Interviewer: We start with a nanobody against a Tox-PL-2 domain-containing protein from Cyanophyceae.

The target sequence is: MSNNSQFPDEQIYQQIAQIIQKYKLLECAECAAAIKNWLKANQINGIHLKIKLVGRGLFIVSKRWDNGQTSITQNGTHYGIEARGKVFDNLSTFGLTREEWIVDFDCPSGKFIIEEIEKF

The starting nanobody is: QWQLVESGGGLVQAGGSLRLSCTASGFTISRAATGWYRQTAGNEREWVAFIGSDGDIAYADSVKGRFTISRDNAKNTVYLQMNSLKPEDTAVYYCAALARRDGRFPPYWGQGTPVTVSS

Here is the predicted structure of the unmutated complex.
């Protein structure tokens, strides 16, 4: 039995995409907060994820943004929201599975720490 | 053309010292955050040291007290002074930097400089 929300998954994804379009590079925290707030207001469960560099990191790149040619962070952290089997962030309007989301990033060490900040 | 060039690697006996250099061309190192990384025989790259554009400094636990990062703005160079070297410090050392350019934050990488610490 799927989560008892009033929305099919595809409709949720479309609403999240509309939220994402309002945010720019380096606004990942604000974007994640907006997605989380909308999901909570509609009683849709999710997980607030943080990906970060090991140690004092310099940059994270993603092929979803500028084909990996610019850092998507200034402090070595990035945020996403997982809902209905997909992780969403400010870098693309489509979601990725958690595995796809993690492997989309690269950094100088090639290693990341993944944290679930909040399950809601 | 924007690049970083590492130098100063070599063969050294355990307990010895080396100073690595990371020289920037095409951008100003004092306006960048710079880090040192190393890739060991186990093929894992690990962070070693960091110096921010504001001068904030941090080290990995494994090198703290033995390694010192510094910056010479006149020479556009970041240094890693490595003292009390151990065989476990054997690695290829890379510097990397993040600077702001034209509203973007392009990463810069060096080519690496090998360090071998013999017992």
């Amino acid at each position: 039995m799927s989560n008892n929300s009033q929305f099919p998954d595809e409709q949720i994804y479309q609403q999240i995409a509309q939220i994402i379009q309002k945010y720019k590079l380096l606004e990942c925290a604000e974007c994640a907060a907006a997605i989380k707030n909308w999901l909570k207001a509609n009683q849709i469960n999710g997980i607030h994820l943080k990906i970060k560099l090991v140690g004092r990191g310099l940059f994270i790149v993603s092929k979803r943004w500028d084909n990996g040619q610019t850092s998507i962070t200034q402090n070595g952290t990035h945020y996403g929201i997982e809902a209905r089997g997909k992780v969403f962030d400010n870098l693309s309007t489509f979601g990725l599975t958690r595995e796809e989301w993690i492997v989309d990033f690269d950094c100088p060490s090639g290693k990341f720490i993944i944290e679930e900040i909040e399950k809601f | 053309q924007w690049q970083l060039v590492e130098s100063g690697g070599g063969l050294v006996q355990a307990g010895g010292s080396l100073r690595l250099s990371c020289t920037a061309s095409g951008f100003t190192i004092s306006r960048a955050a710079t880090g040192w990384y190393r890739q060991t025989a186990g093929n894992e790259r690990e962070w070693v040291a960091f110096i921010g554009s504001d001068g904030d400094i941090a080290y990995a636990d494994s090198v703290k007290g033995r390694f010192t990062i510094s910056r010479d703005n006149a020479k556009n160079t970041v240094y890693l002074q490595m003292n009390s070297l151990k065989p476990e410090d054997t690695a290829v050392y890379y510097c990397a930097a993040l600077a702001r350019r034209d509203g973007r934050f392009p990463p810069y990488w060096g080519q690496g400089t090998p360090v071998t610490v013999s017992s």

How does it sit?

Designer: The structures, and the binding outcomes drawn from them, are computed rather than measured. Numbering runs sequentially along each chain. The binder's framework residues Tyr37, Trp47 and Trp109 lie against a target surface that includes Arg56, Leu58, Phe59 and Pro108. In CDR2, Phe50 rests on target Arg56 and Leu58, while Asp56 forms a salt bridge with that arginine. In CDR3, Leu98 and Pro107 meet target Phe59, Arg104 pairs with target Asp66, and the backbone of Phe105 hydrogen-bonds to target Thr70 and Ser71.

Interviewer: What does F50W/D56Q/F105D/P107Y do to the binder?

Designer: It comes out behind the start in the prediction, with no reliable pose. Binder Gln56 lacks the charge that paired with target Arg56, Asp105 replaces a ring resting on target Gln74, and positions 50 and 107 grow bulkier. Any of these could contribute.

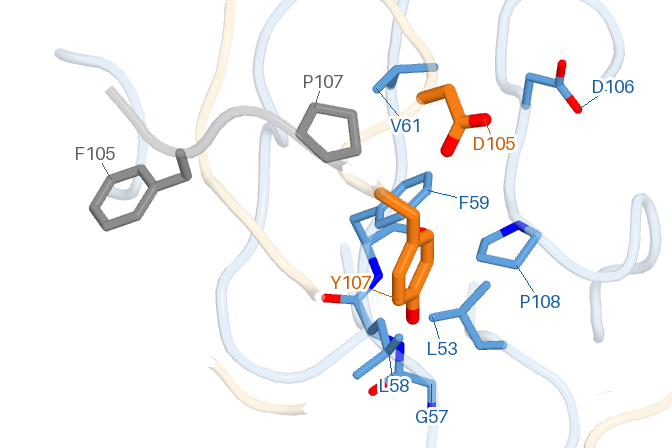
P107Y and F105D on the earlier pose near target Leu58, Phe59 and Val61, with old side chains gray, new ones orange and target residues blue. Throughout, dashed lines are the polar contacts of just the one model drawn; the text follows the consensus of the predictions, so the two can differ.

Interviewer: And F50Y/Y108P?

Designer: Predicted affinity is lower than the start's, and the placement is uncertain. Tyr50 adds a hydroxyl to the ring beside target Arg56 and Leu58. Binder Tyr108 only grazes target Phe59, but proline there could reshape CDR3.

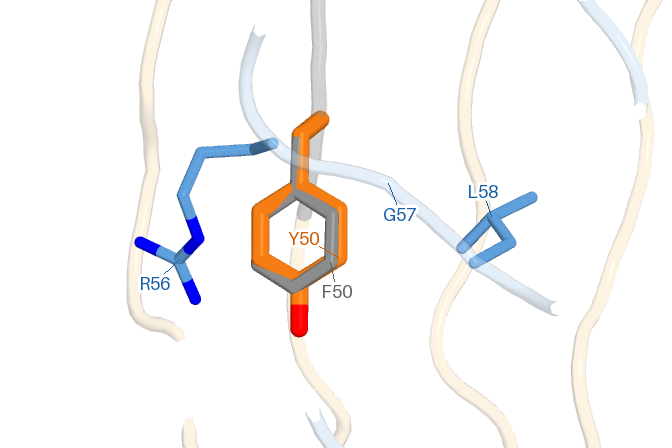
F50Y overlaid on the earlier pose beside target Arg56, Gly57 and Leu58.

Interviewer: How about F105L/P107V in CDR3?

Designer: This variant is predicted to bind more weakly than the start. It changes the side chain against target Gln74 and removes the rigid proline against target Phe59 and Val61. No dependable pose emerges, and the pair alone cannot show which swap matters.

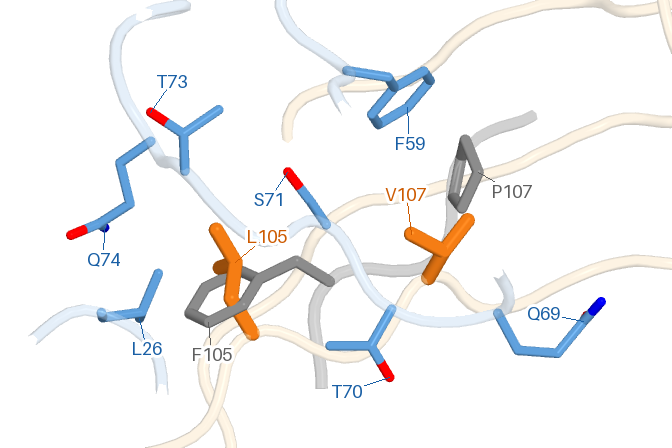
F105L and P107V near target Leu26, Phe59, Ser71 and Gln74.

Interviewer: What happens with F50K/A96V/R104E/P107M?

Designer: Computed binding goes down, leaving the pose unresolved. Like charges might repel, with Lys50 near target Arg56 and Glu104 near target Asp66. The binder's Val96 and Met107 also need more room around target Phe59.

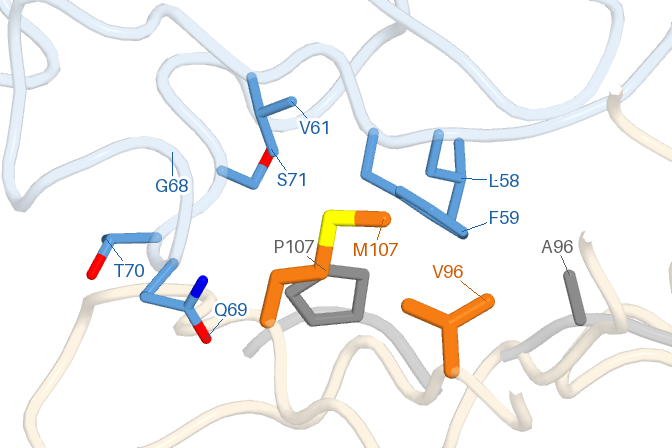
P107M and A96V near target Leu58, Phe59 and Val61.

Interviewer: And R104N/F105T?

Designer: The pair is predicted to be deleterious, so the start remains the current lead. Asparagine cannot keep the salt bridge to target Asp66, and threonine offers target Gln74 less surface than phenylalanine. Those are inferences from the old contacts, since the new ones are unclear.

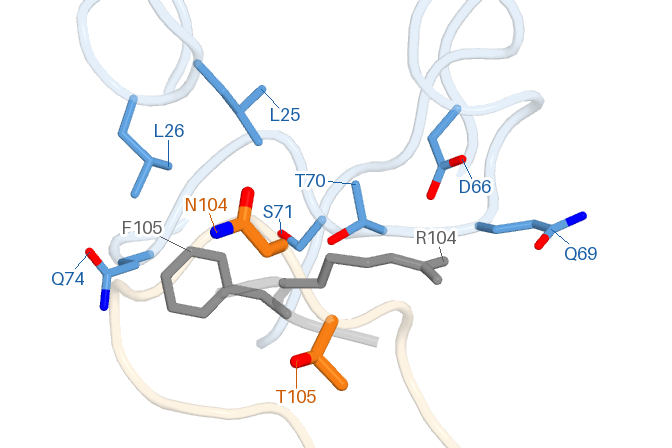
F105T and R104N on the earlier pose near target Asp66, Thr70 and Gln74.

Interviewer: What about A58N/F105L?

Designer: It comes out ahead in the prediction and becomes the current lead. In CDR2, Asn58 settles against target Arg56, which alanine hardly reached. Leu105 keeps the backbone hydrogen bonds and the contact with target Gln74, and adds target Leu26, a natural hydrophobic partner. Binder Asp56 loses its salt bridge, among other shifts. Neither swap earns sole credit, but leucine's presence here casts suspicion on P107V in the earlier pair.

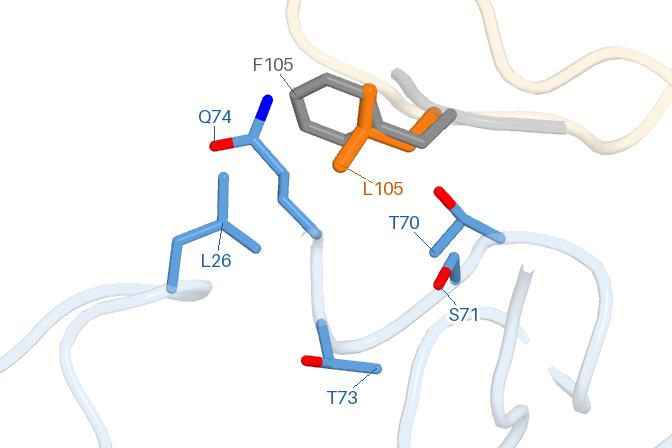
F105L among target Leu26, Thr70, Ser71 and Gln74.

Interviewer: How does T34V, in CDR1, fare?

Designer: Predicted affinity is far lower than the current lead's, with no trustworthy pose. Binder Thr34 only brushes target Leu58, so the contacts don't explain this. Valine is similar in size, which suggests that the hydroxyl matters, perhaps within the nanobody itself.

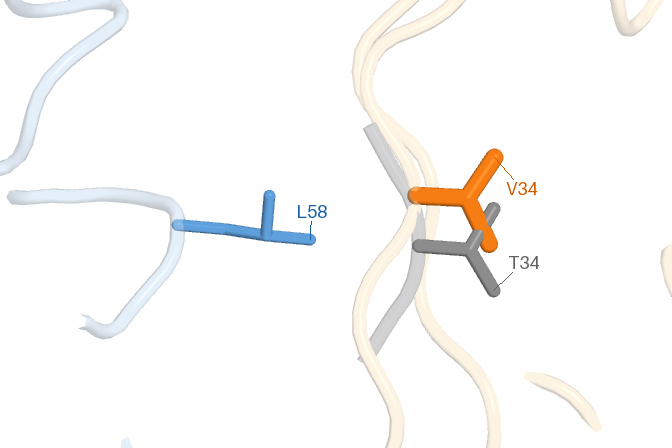
T34V beside target Leu58.

Interviewer: And F50W/L98S?

Designer: Computed binding drops sharply, and the binder cannot be placed with confidence. Its Leu98 lies against target Leu58, Phe59 and Ser71, largely hydrophobic packing that a small, polar serine would probably give up. Tryptophan may also crowd target Arg56.

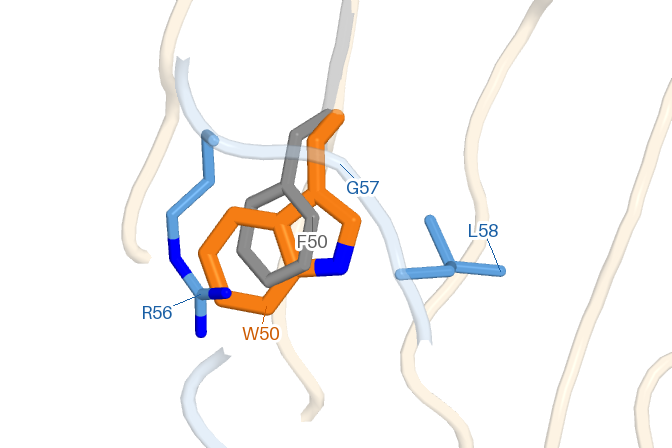
F50W laid onto the earlier pose by target Arg56, Gly57 and Leu58.

Interviewer: What does A96M/L98T give?

Designer: It falls far behind in the prediction, without a settled pose. Methionine may not fit where alanine just reaches target Leu58, and threonine is shorter and more polar than the leucine against target Phe59.

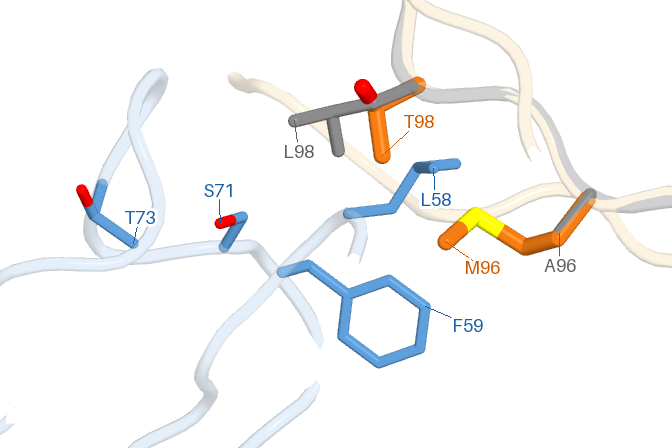
L98T and A96M on the earlier pose near target Leu58, Phe59 and Ser71.

Interviewer: How about T34I/N58A/R100I/P107Q?

Designer: This variant is predicted to bind much more weakly. It removes the asparagine against target Arg56 and the proline against target Phe59. It also replaces binder Thr34 again, along with Arg100, which skims target Leu26 and Gln74. The new arrangement is uncertain, as is the cause.

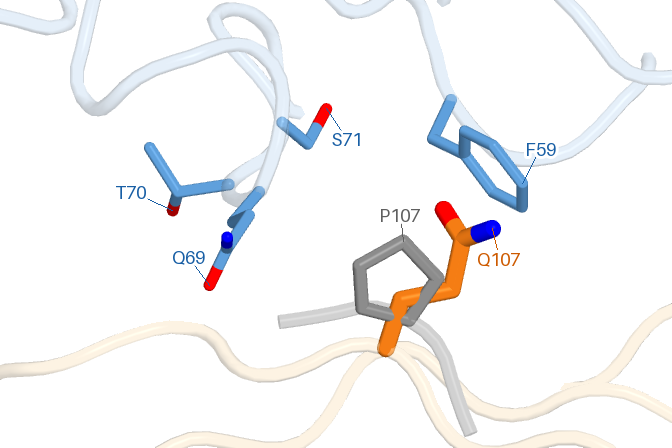
P107Q overlaid on the earlier pose near target Phe59, Thr70 and Ser71.

Interviewer: And N58D/A99V?

Designer: Together they are predicted to be about neutral, so neither is carried forward. Binder Asp58 leans on target Arg56 as asparagine did, and position 99 makes no lasting target contact either way. Binder Asp56 regains its salt bridge, which suggests that extra charge pairing here buys little.

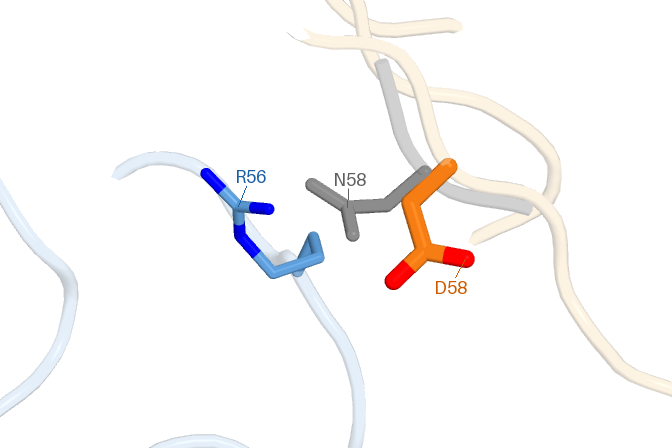
N58D beside target Arg56.

Interviewer: What about L105D alone?

Designer: It is predicted to be strongly deleterious, and no clear pose remains. Leucine sits against target Leu26 and Gln74. Aspartate probably sacrifices that packing and puts a charge where shedding water is costly, which could also unsettle the backbone hydrogen bonds.

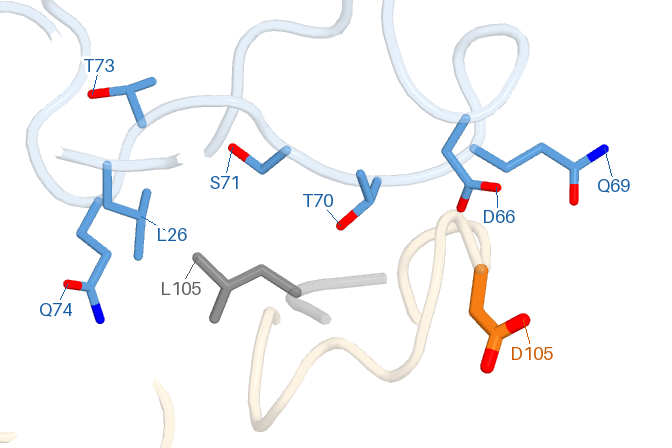
L105D on the earlier pose among target Leu26, Thr70, Ser71 and Gln74.

Interviewer: How does F50D/L98I compare?

Designer: Predicted affinity is much lower, with the pose in doubt. Asp50 removes the ring against target Arg56 and Leu58. Ile98 stays hydrophobic but branches closer to the backbone, which may fit poorly against target Phe59. This pair does not separate the effects.

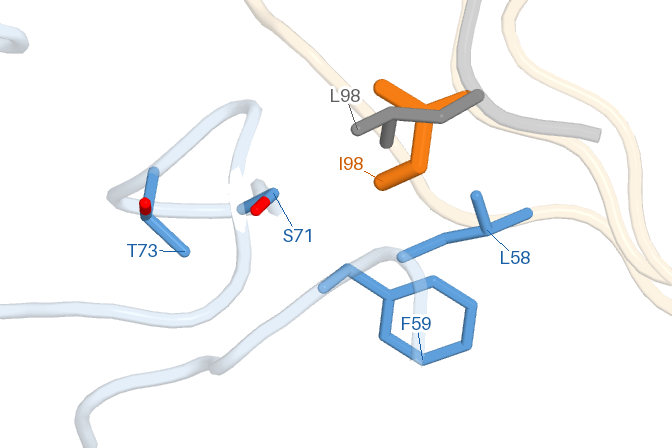
L98I near target Leu58, Phe59 and Ser71.

Interviewer: What happens with A96S/P107K?

Designer: It comes out far behind the current lead in the prediction, with no reliable placement. Binder Ser96 adds polarity near target Leu58, and binder Lys107 puts a flexible, charged chain where proline met target Phe59. Either could suit that hydrophobic patch poorly.

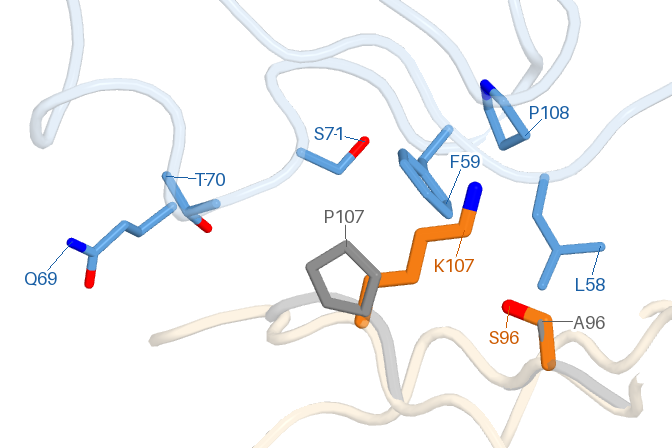
P107K and A96S on the earlier pose near target Leu58 and Phe59.

Interviewer: And A33N/F50D/N58Y/R100F?

Designer: Computed binding goes up, making this the current lead. In CDR3, Phe100 lies against target Leu26 and Gln74, which arginine only skimmed. Tyr58 keeps the contact with target Arg56, and aromatic rings generally suit arginine's flat, charged end. Asp50 still meets target Arg56 and Leu58 and adds a salt bridge to the former, though binder Trp47 loses touch with target Gly55. Asn33, in CDR1, makes only glancing contact. The credit belongs to the set, but its tolerance of Asp50 points toward Ile98 as the problem in F50D/L98I.

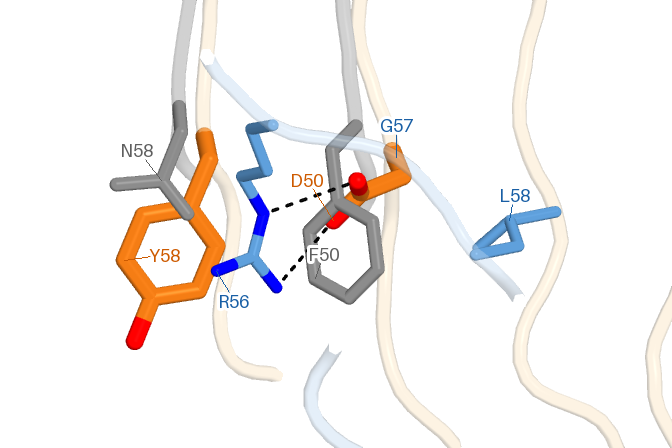
F50D and N58Y beside target Arg56, Gly57 and Leu58.

Interviewer: What does L98N/L105R do?

Designer: It is predicted to bind far more weakly, with no convincing pose. Both leucines give way to polar side chains, one against target Phe59 and Ser71, the other against target Leu26, Ser71 and Gln74. Lost hydrophobic packing is the likely reason.

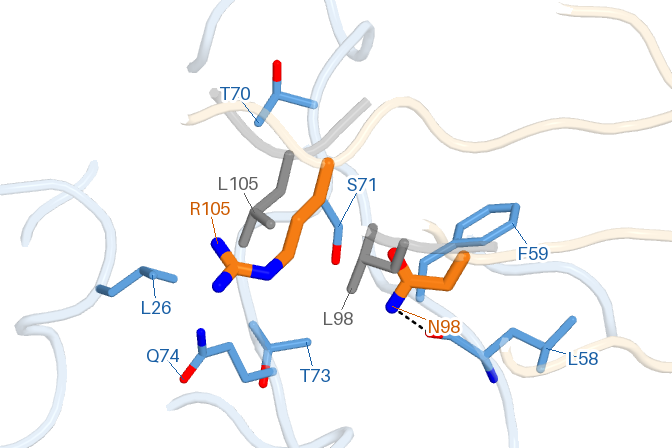
L105R and L98N near target Leu26, Phe59, Ser71 and Gln74.

Interviewer: And D50F?

Designer: It is predicted to bind more tightly and becomes the current lead. Phe50 gives up the salt bridge while keeping contact with target Arg56 and Leu58. Binder Trp47 regains target Gly55 and hydrogen-bonds to the backbone of target Arg56, and binder Leu98 again meets target Leu58. This isolated swap suggests that the ring serves this patch better than the charge.

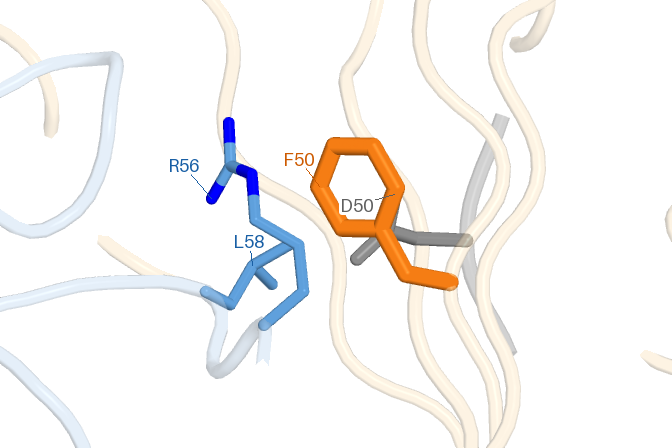
D50F beside target Arg56 and Leu58.

Interviewer: Which design ranks best overall?

Designer: That one, which differs from the start by A33N/A58Y/R100F/F105L and has far higher predicted affinity, with a confidently modelled interface.

Its sequence is: QWQLVESGGGLVQAGGSLRLSCTASGFTISRANTGWYRQTAGNEREWVAFIGSDGDIYYADSVKGRFTISRDNAKNTVYLQMNSLKPEDTAVYYCAALAFRDGRLPPYWGQGTPVTVSS

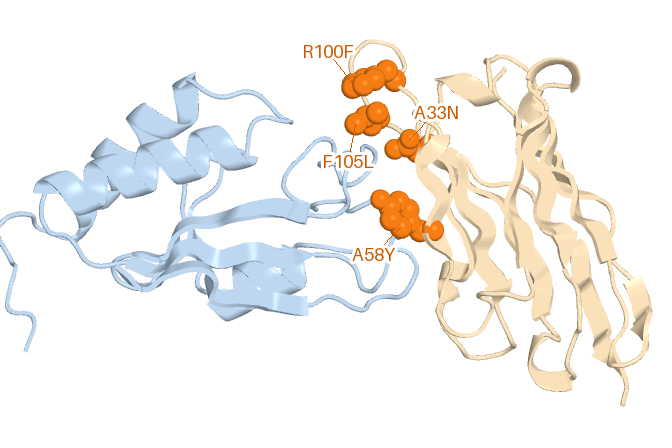
The whole final complex, with the target pale blue, the binder pale orange and side chains that differ from the start as orange spheres.

Interviewer: What does this target want from a binder?

Designer: The predictions favor hydrophobic and aromatic packing against its loops. Binder Trp47, Phe50 and Tyr58 surround target Arg56, while binder Tyr37, Leu98, Pro107 and Trp109 cover the patch formed by target Leu58, Phe59 and Pro108. Binder Phe100 and Leu105 meet target Leu26 and Gln74, with the backbone at 105 bonded to target Thr70 and Ser71, and binder Arg104 pairs with target Asp66.

Single swaps argue against valine at binder position 34 and aspartate at 105, and favor phenylalanine over aspartate at 50. Every variant that replaces binder Ala96, Leu98, Arg104 or Pro107 falls behind in the prediction, though always alongside other swaps, so keeping those is the cautious choice.